User: Which surface of 2-amino-4-hydroxy-6-hydroxymethyldihydropteridine pyrophosphokinase, from Bacteroidales, does this nanobody cover?

Target: MAKVYLSLGSNLGDRENYLACARDFIKSRIGSIVKESSVYESEPWGFEAESNFLNQVLKVETSLSPAAIMLEISYIESKLGRERTGKGYSSRTIDIDVLFYDHLILYTPELIVPHKQLHKRNFIIEPLKEIAPDFIHPLFSITVTEIAVTCHDESKVWRYEPVNA

Starting nanobody: QVQLVESGGGLVQAGGSLRLSCAASGSIAGANNVGWYRQAPGKQREVVATSLIFGITLYADSVKGRFTISRDNDKNTVDLQMNNLKPEDTADYYCRAVFRRGGPNIDRYWGQGTQVTVSS

This is the structural model for those sequences.
Amino acid sequence: MAKVYLSLGSNLGDRENYLACARDFIKSRIGSIVKESSVYESEPWGFEAESNFLNQVLKVETSLSPAAIMLEISYIESKLGRERTGKGYSSRTIDIDVLFYDHLILYTPELIVPHKQLHKRNFIIEPLKEIAPDFIHPLFSITVTEIAVTCHDESKVWRYEPVNA
Amino acid sequence: QVQLVESGGGLVQAGGSLRLSCAASGSIAGANNVGWYRQAPGKQREVVATSLIFGITLYADSVKGRFTISRDNDKNTVDLQMNNLKPEDTADYYCRAVFRRGGPNIDRYWGQGTQVTVSS
């Protein structure tokens, strides 16, 4: 079984529900969720959007290969109505990224792990640090905590408090 | 296999500058990261600056814009230029080099440290 870290994001429509549906699809199609972070809220970057992003990081145990995970992610995103405008960044019902696949370093057209942006984005690092503070980045050989204290993303990220909790 | 020796610490007034140097007994060219850490009395050791592969440098928020890390693989040195020093920069400063062995396995090497005191 491989241990995979997935980043979920949503900033369009019923964001909480899109995250919940994505978790359900991940359970049925990818593998068991062994840890999940709190949901975090952040302001959109690079464009104007209807609402802030909600983000969550999951630790998933899977028997799927990296290529198979990407096929399942594409399927899940399609089922949850991801839209591409073709004009650059846009609002998304759901966005699923692979942060780590075990400690592999892969640079293929289908998948790049470790995720290239994770050390630059608070909306990834904060939820990741919550569930994997001691995880060693396979390329940089520093911990997630060390990355977090050196991240200079100006975007603010805070824990999201769900209304029906 | 690698020994790290820090130098350049001392007493300096606030607003001043110091340059720390870390000399390695062996090649650091293959290190996945080489960096500076500090520990103030009663606090946990924290990252200050690290030089990663691909020319990536990372800095703690508290030192960004004031400190500059530089790595010289030919001389086997890692330097930390510290400008506009503040009393809160007072700490023992440690050099660290990390080598990847494969998978999750890494080798970490620490220096003995050099003390920096910034007076107000």

Advisor: It covers a target loop bearing Leu139, Phe140 and Ser141, the helix carrying Glu146, Val149 and Thr150, and nearby His103 and His152. All structures and binding effects here are computed, not measured. Numbering is sequential along each chain, not by an antibody scheme, and residues are the nanobody's unless assigned to the target.

User: What do the replacements L52I and I56T do?

Advisor: Predicted binding is improved, making this the working design. In CDR2, Ile52 still rests against target Phe140, while Thr56 lets go of that ring and Leu58 gains contact with it. Rearranged packing may outweigh the hydrogen bonds lost to the target backbone at Leu139 and Ser141.

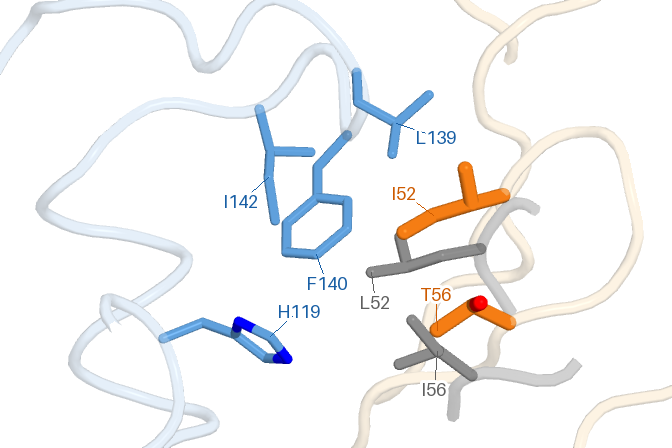
L52I and I56T near target Leu139 and Phe140, with old side chains gray, new ones orange and target residues blue. In every panel, a dashed line is a polar contact in that particular model; a bond that most other predictions lack is treated as absent in the text.

User: What about N32S with N33T?

Advisor: That ranks far worse, with no reliable bound pose. In CDR1, Asn32 grazed target Ser141 and Asn33 hydrogen-bonded to the backbone of target Phe140. Shorter side chains might reach this loop poorly, but neither replacement is tested alone.

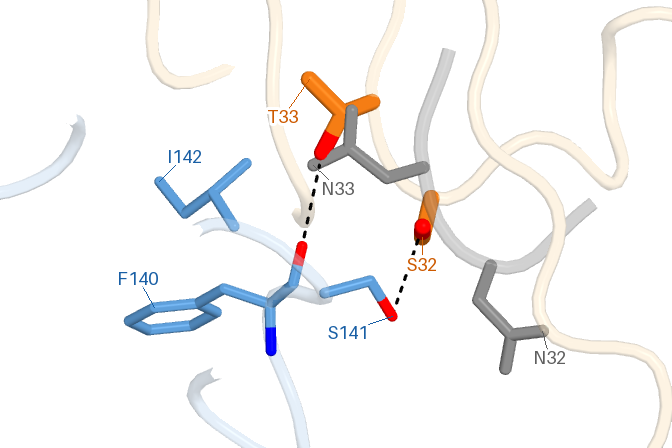
N32S and N33T beside target Phe140, Ser141 and Ile142.

User: And V98L with P104T, in CDR3?

Advisor: This is expected to be a much weaker binder. Leu98 presses against target Ser141, which valine only brushed, and Thr104 keeps proline's contact with target His103. These contacts do not explain the drop.

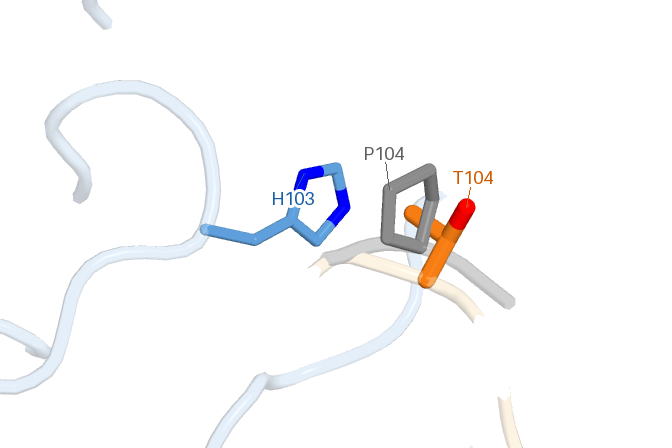
P104T beside target His103.

User: How do L58G and G103E fare?

Advisor: Predicted binding is greatly reduced, and the pose is uncertain. Glycine removes the hydrophobic side chain that Leu58 laid against target Phe140 and Thr150, while Glu103 adds charge where glycine skimmed target His103. Either could be costly.

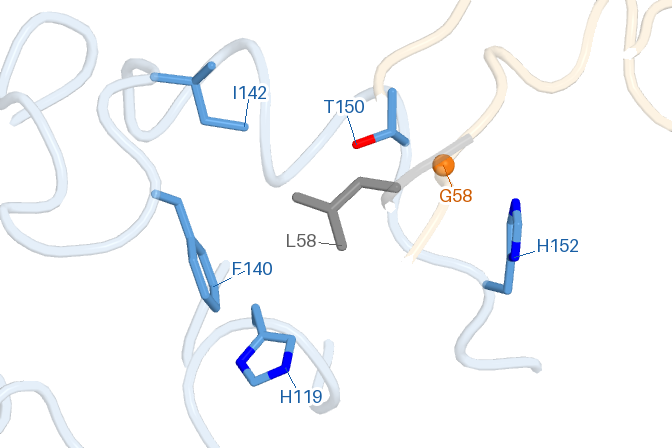
L58G near target Phe140, Thr150 and His152.

User: What if N33T and L58G are combined?

Advisor: The pair ranks worse. Thr33 keeps the hydrogen bond to target Phe140 and adds packing against target Ile142. Gly58 loses leucine's packing, and Asp61 loses its hold on target His152. Despite gains elsewhere, that suggests the missing leucine is the main cost.

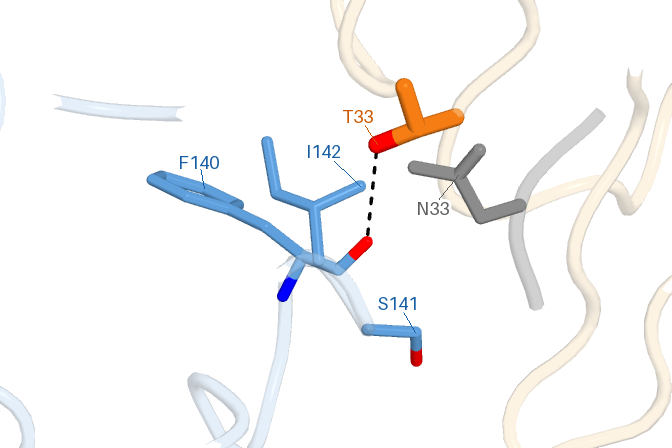
N33T beside target Phe140, Ser141 and Ile142.

User: What happens with Y59L and R96W?

Advisor: They rank far worse, and the nanobody cannot be placed with confidence. Tyr59 bonded to target His152 through its backbone, which leucine could also do. Arg96 formed a salt bridge with target Glu146, which tryptophan cannot, so the lost charge is the likelier cause.

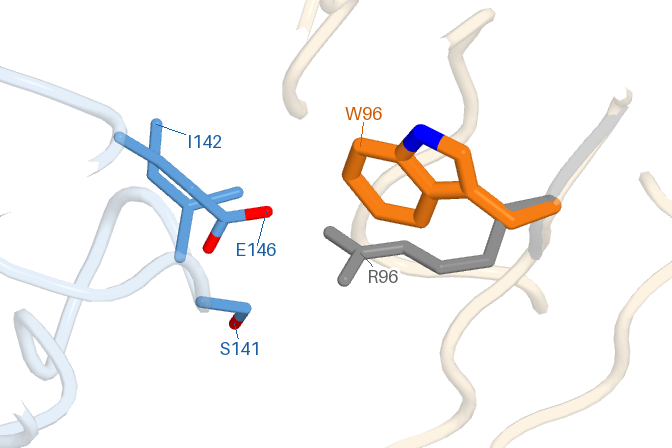
R96W laid onto the earlier design's pose, near target Ile142 and Glu146.

User: And I52F with R100K?

Advisor: A much weaker binder is expected, with no dependable pose. Ile52 touched target Phe140, and Arg100 lay against target Pro138 and hydrogen-bonded to its backbone. Phenylalanine may crowd the first site, while lysine keeps the charge but may miss arginine's bonding geometry.

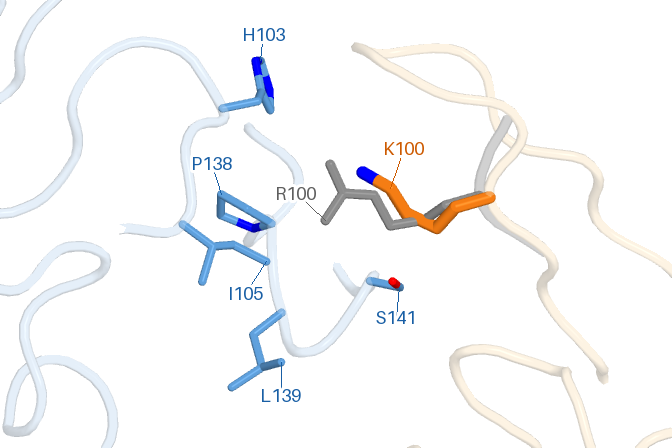
R100K laid onto the earlier design's pose, near target His103 and Pro138.

User: What do N33F and I106Y give?

Advisor: Predicted binding is sharply reduced, leaving no trustworthy pose. Phenylalanine lacks a polar side chain to offer the backbone of target Phe140, where Asn33 bonded. Tyrosine adds bulk where Ile106 met target Ile136. Their effects cannot be separated.

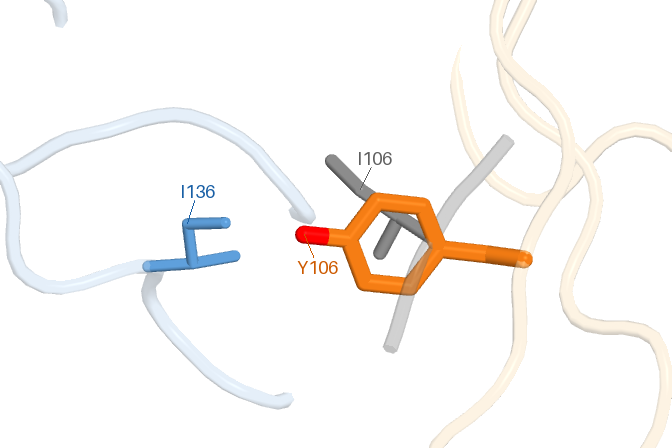
I106Y laid onto the earlier design's pose, beside target Ile136.

User: How about N32L and L58V?

Advisor: This round ranks far worse, and its pose is unresolved. Leu32 replaces a polar group at the edge of target Ser141. Valine stays hydrophobic but may be too short to span target Phe140 and Thr150 as Leu58 did.

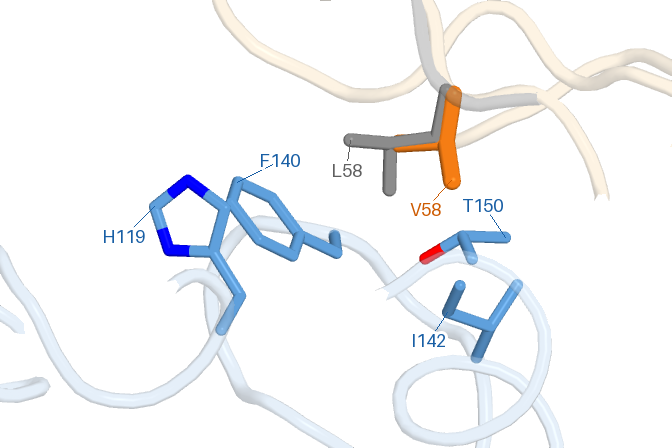
L58V laid onto the earlier design's pose, near target Phe140 and Thr150.

User: And T57L with V98G?

Advisor: Predicted binding is essentially unchanged, so the working design stays. Position 57 has no lasting target contact either way, and Gly98 gives up only a light touch on target Ser141. Asn32 and Asn33 regain hydrogen bonds to the target backbone, without net benefit.

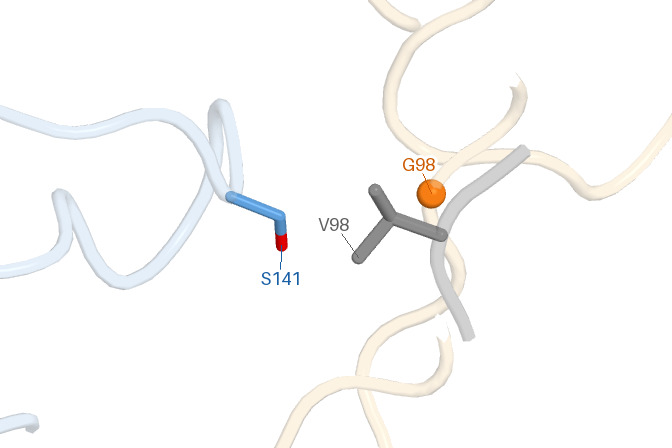
V98G beside target Ser141.

User: What comes of T56L and I106V?

Advisor: The pair ranks better and joins the working design. Leu56 reaches target Phe140, where threonine made no steady contact, and Val106 preserves the packing against target Ile136. More hydrophobic cover for the phenylalanine ring is the plausible gain, though it is not isolated.

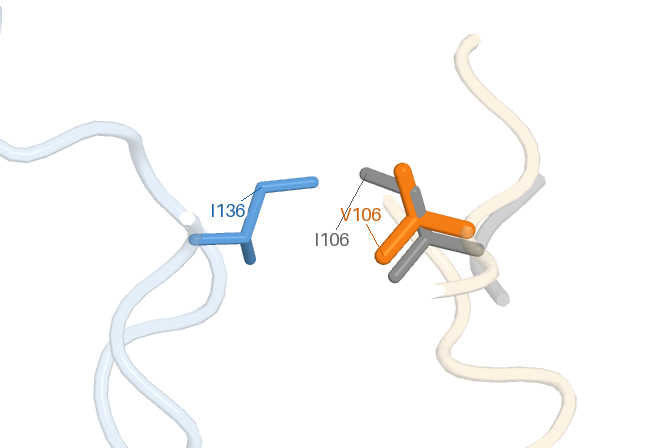
I106V beside target Ile136.

User: What about I52L with R108Y?

Advisor: Predicted binding is much reduced. Leu52 still meets target Phe140, but Leu58 loses that ring, reversing its gain in the first round. Tyr108 grazes target Ile136, whereas arginine also grazed target Thr143. Branching at position 52 may affect how its neighbors pack, though tyrosine could contribute.

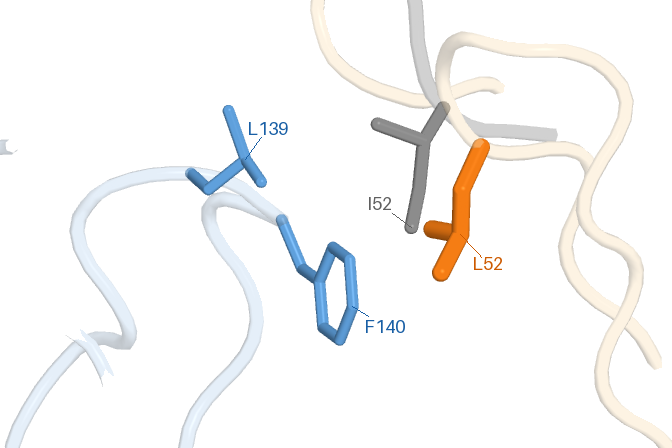
I52L beside target Leu139 and Phe140.

User: And N33F with L58Q?

Advisor: These rank far worse, with no convincing pose. A nonpolar ring replaces Asn33, which bonded to target Phe140 and touched target Ile142. A polar amide replaces Leu58 against target Phe140 and Thr150. Both look chemically mismatched.

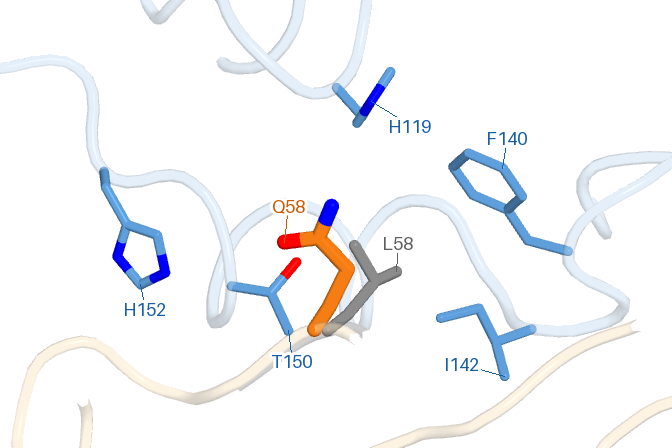
L58Q laid onto the earlier design's pose, near target Phe140 and Thr150.

User: How do R100P and R108Y compare?

Advisor: The variant is expected to be a weaker binder. Proline loses arginine's packing and hydrogen bond at target Pro138, and Val47 slips off target Glu146. Those losses may explain it, but Tyr108, still only brushing target Ile136, remains a suspect.

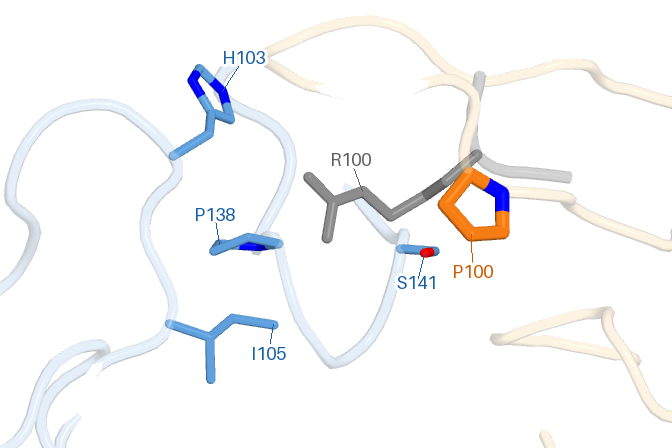
R100P near target His103, Ile105 and Pro138.

User: What do I52T and P104L do?

Advisor: They rank about the same and are not kept. Thr52 maintains the contact with target Phe140, as Leu104 does with target His103. Threonine branches close to the backbone like isoleucine, so shape may matter more than hydrophobicity at position 52.

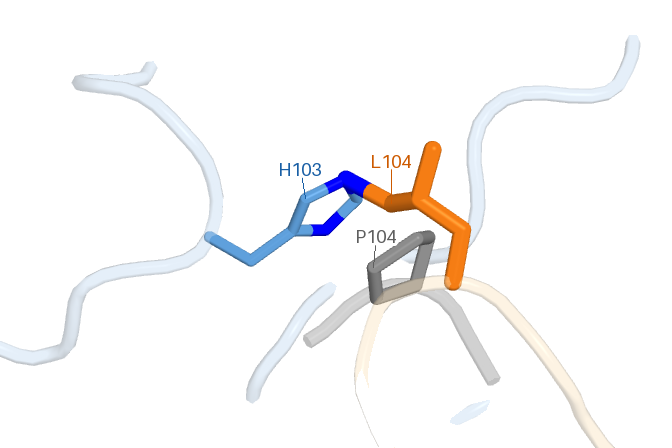
P104L beside target His103.

User: And L58A with P104I?

Advisor: Predicted binding is greatly reduced, and no reliable pose emerges. Alanine probably cannot fill Leu58's place against target Phe140 and Thr150. Isoleucine might also fit poorly where Pro104 met target His103.

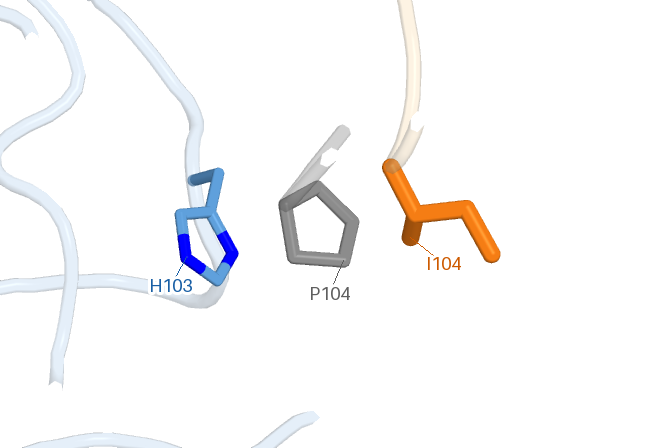
P104I laid onto the earlier design's pose, beside target His103.

User: What happens with V106W and R108N?

Advisor: This is expected to be a stronger binder and becomes the working design. Valine packed only against target Ile136, whereas Trp106 spans target His103, Ile136 and Ser141 and hydrogen-bonds to that serine. Asn108 drops arginine's faint contacts. The broad indole ring, with its hydrogen-bond donor, probably drives the gain, although the replacements come together.

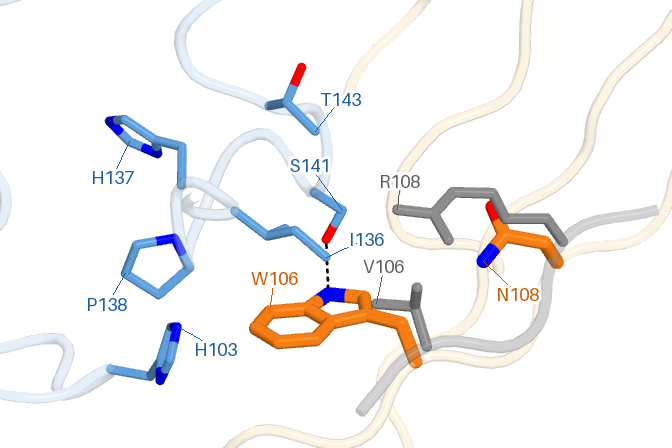
V106W and R108N near target His103, Ile136, Ser141 and Thr143.

User: Which design ranks best overall?

Advisor: The one carrying L52I, I56L, I106W and R108N relative to the start. It ranks far better than the starting nanobody, and its interface is confidently predicted.

Final nanobody: QVQLVESGGGLVQAGGSLRLSCAASGSIAGANNVGWYRQAPGKQREVVATSIIFGLTLYADSVKGRFTISRDNDKNTVDLQMNNLKPEDTADYYCRAVFRRGGPNWDNYWGQGTQVTVSS

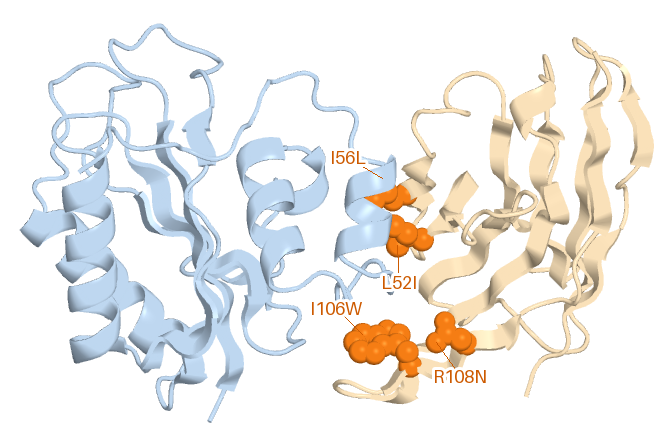
The whole final complex, with the target pale blue, the nanobody pale orange and side chains that differ from the start as orange spheres.

User: What does this target want from a binder?

Advisor: The predictions favor aliphatic side chains around target Phe140: a compact, branched residue such as isoleucine at 52, with leucines at 56 and 58. They also favor tryptophan at 106, across target His103, Ile136 and Ser141.

Polar contacts complete the modelled interface. Asn33 bonds to the target backbone at Phe140, and Arg100 now does so at target His103 while resting on target Pro138. Tyr37 and positively charged Arg96 hold target Glu146, while Asp61 and the backbone of Tyr59 hold target His152.

The predictions disfavor smaller or polar residues at 58, phenylalanine at 33 or 52, tyrosine at 108, and replacing Asn32, Arg96 or Arg100. Since every round changes two positions, each of these preferences is an inference.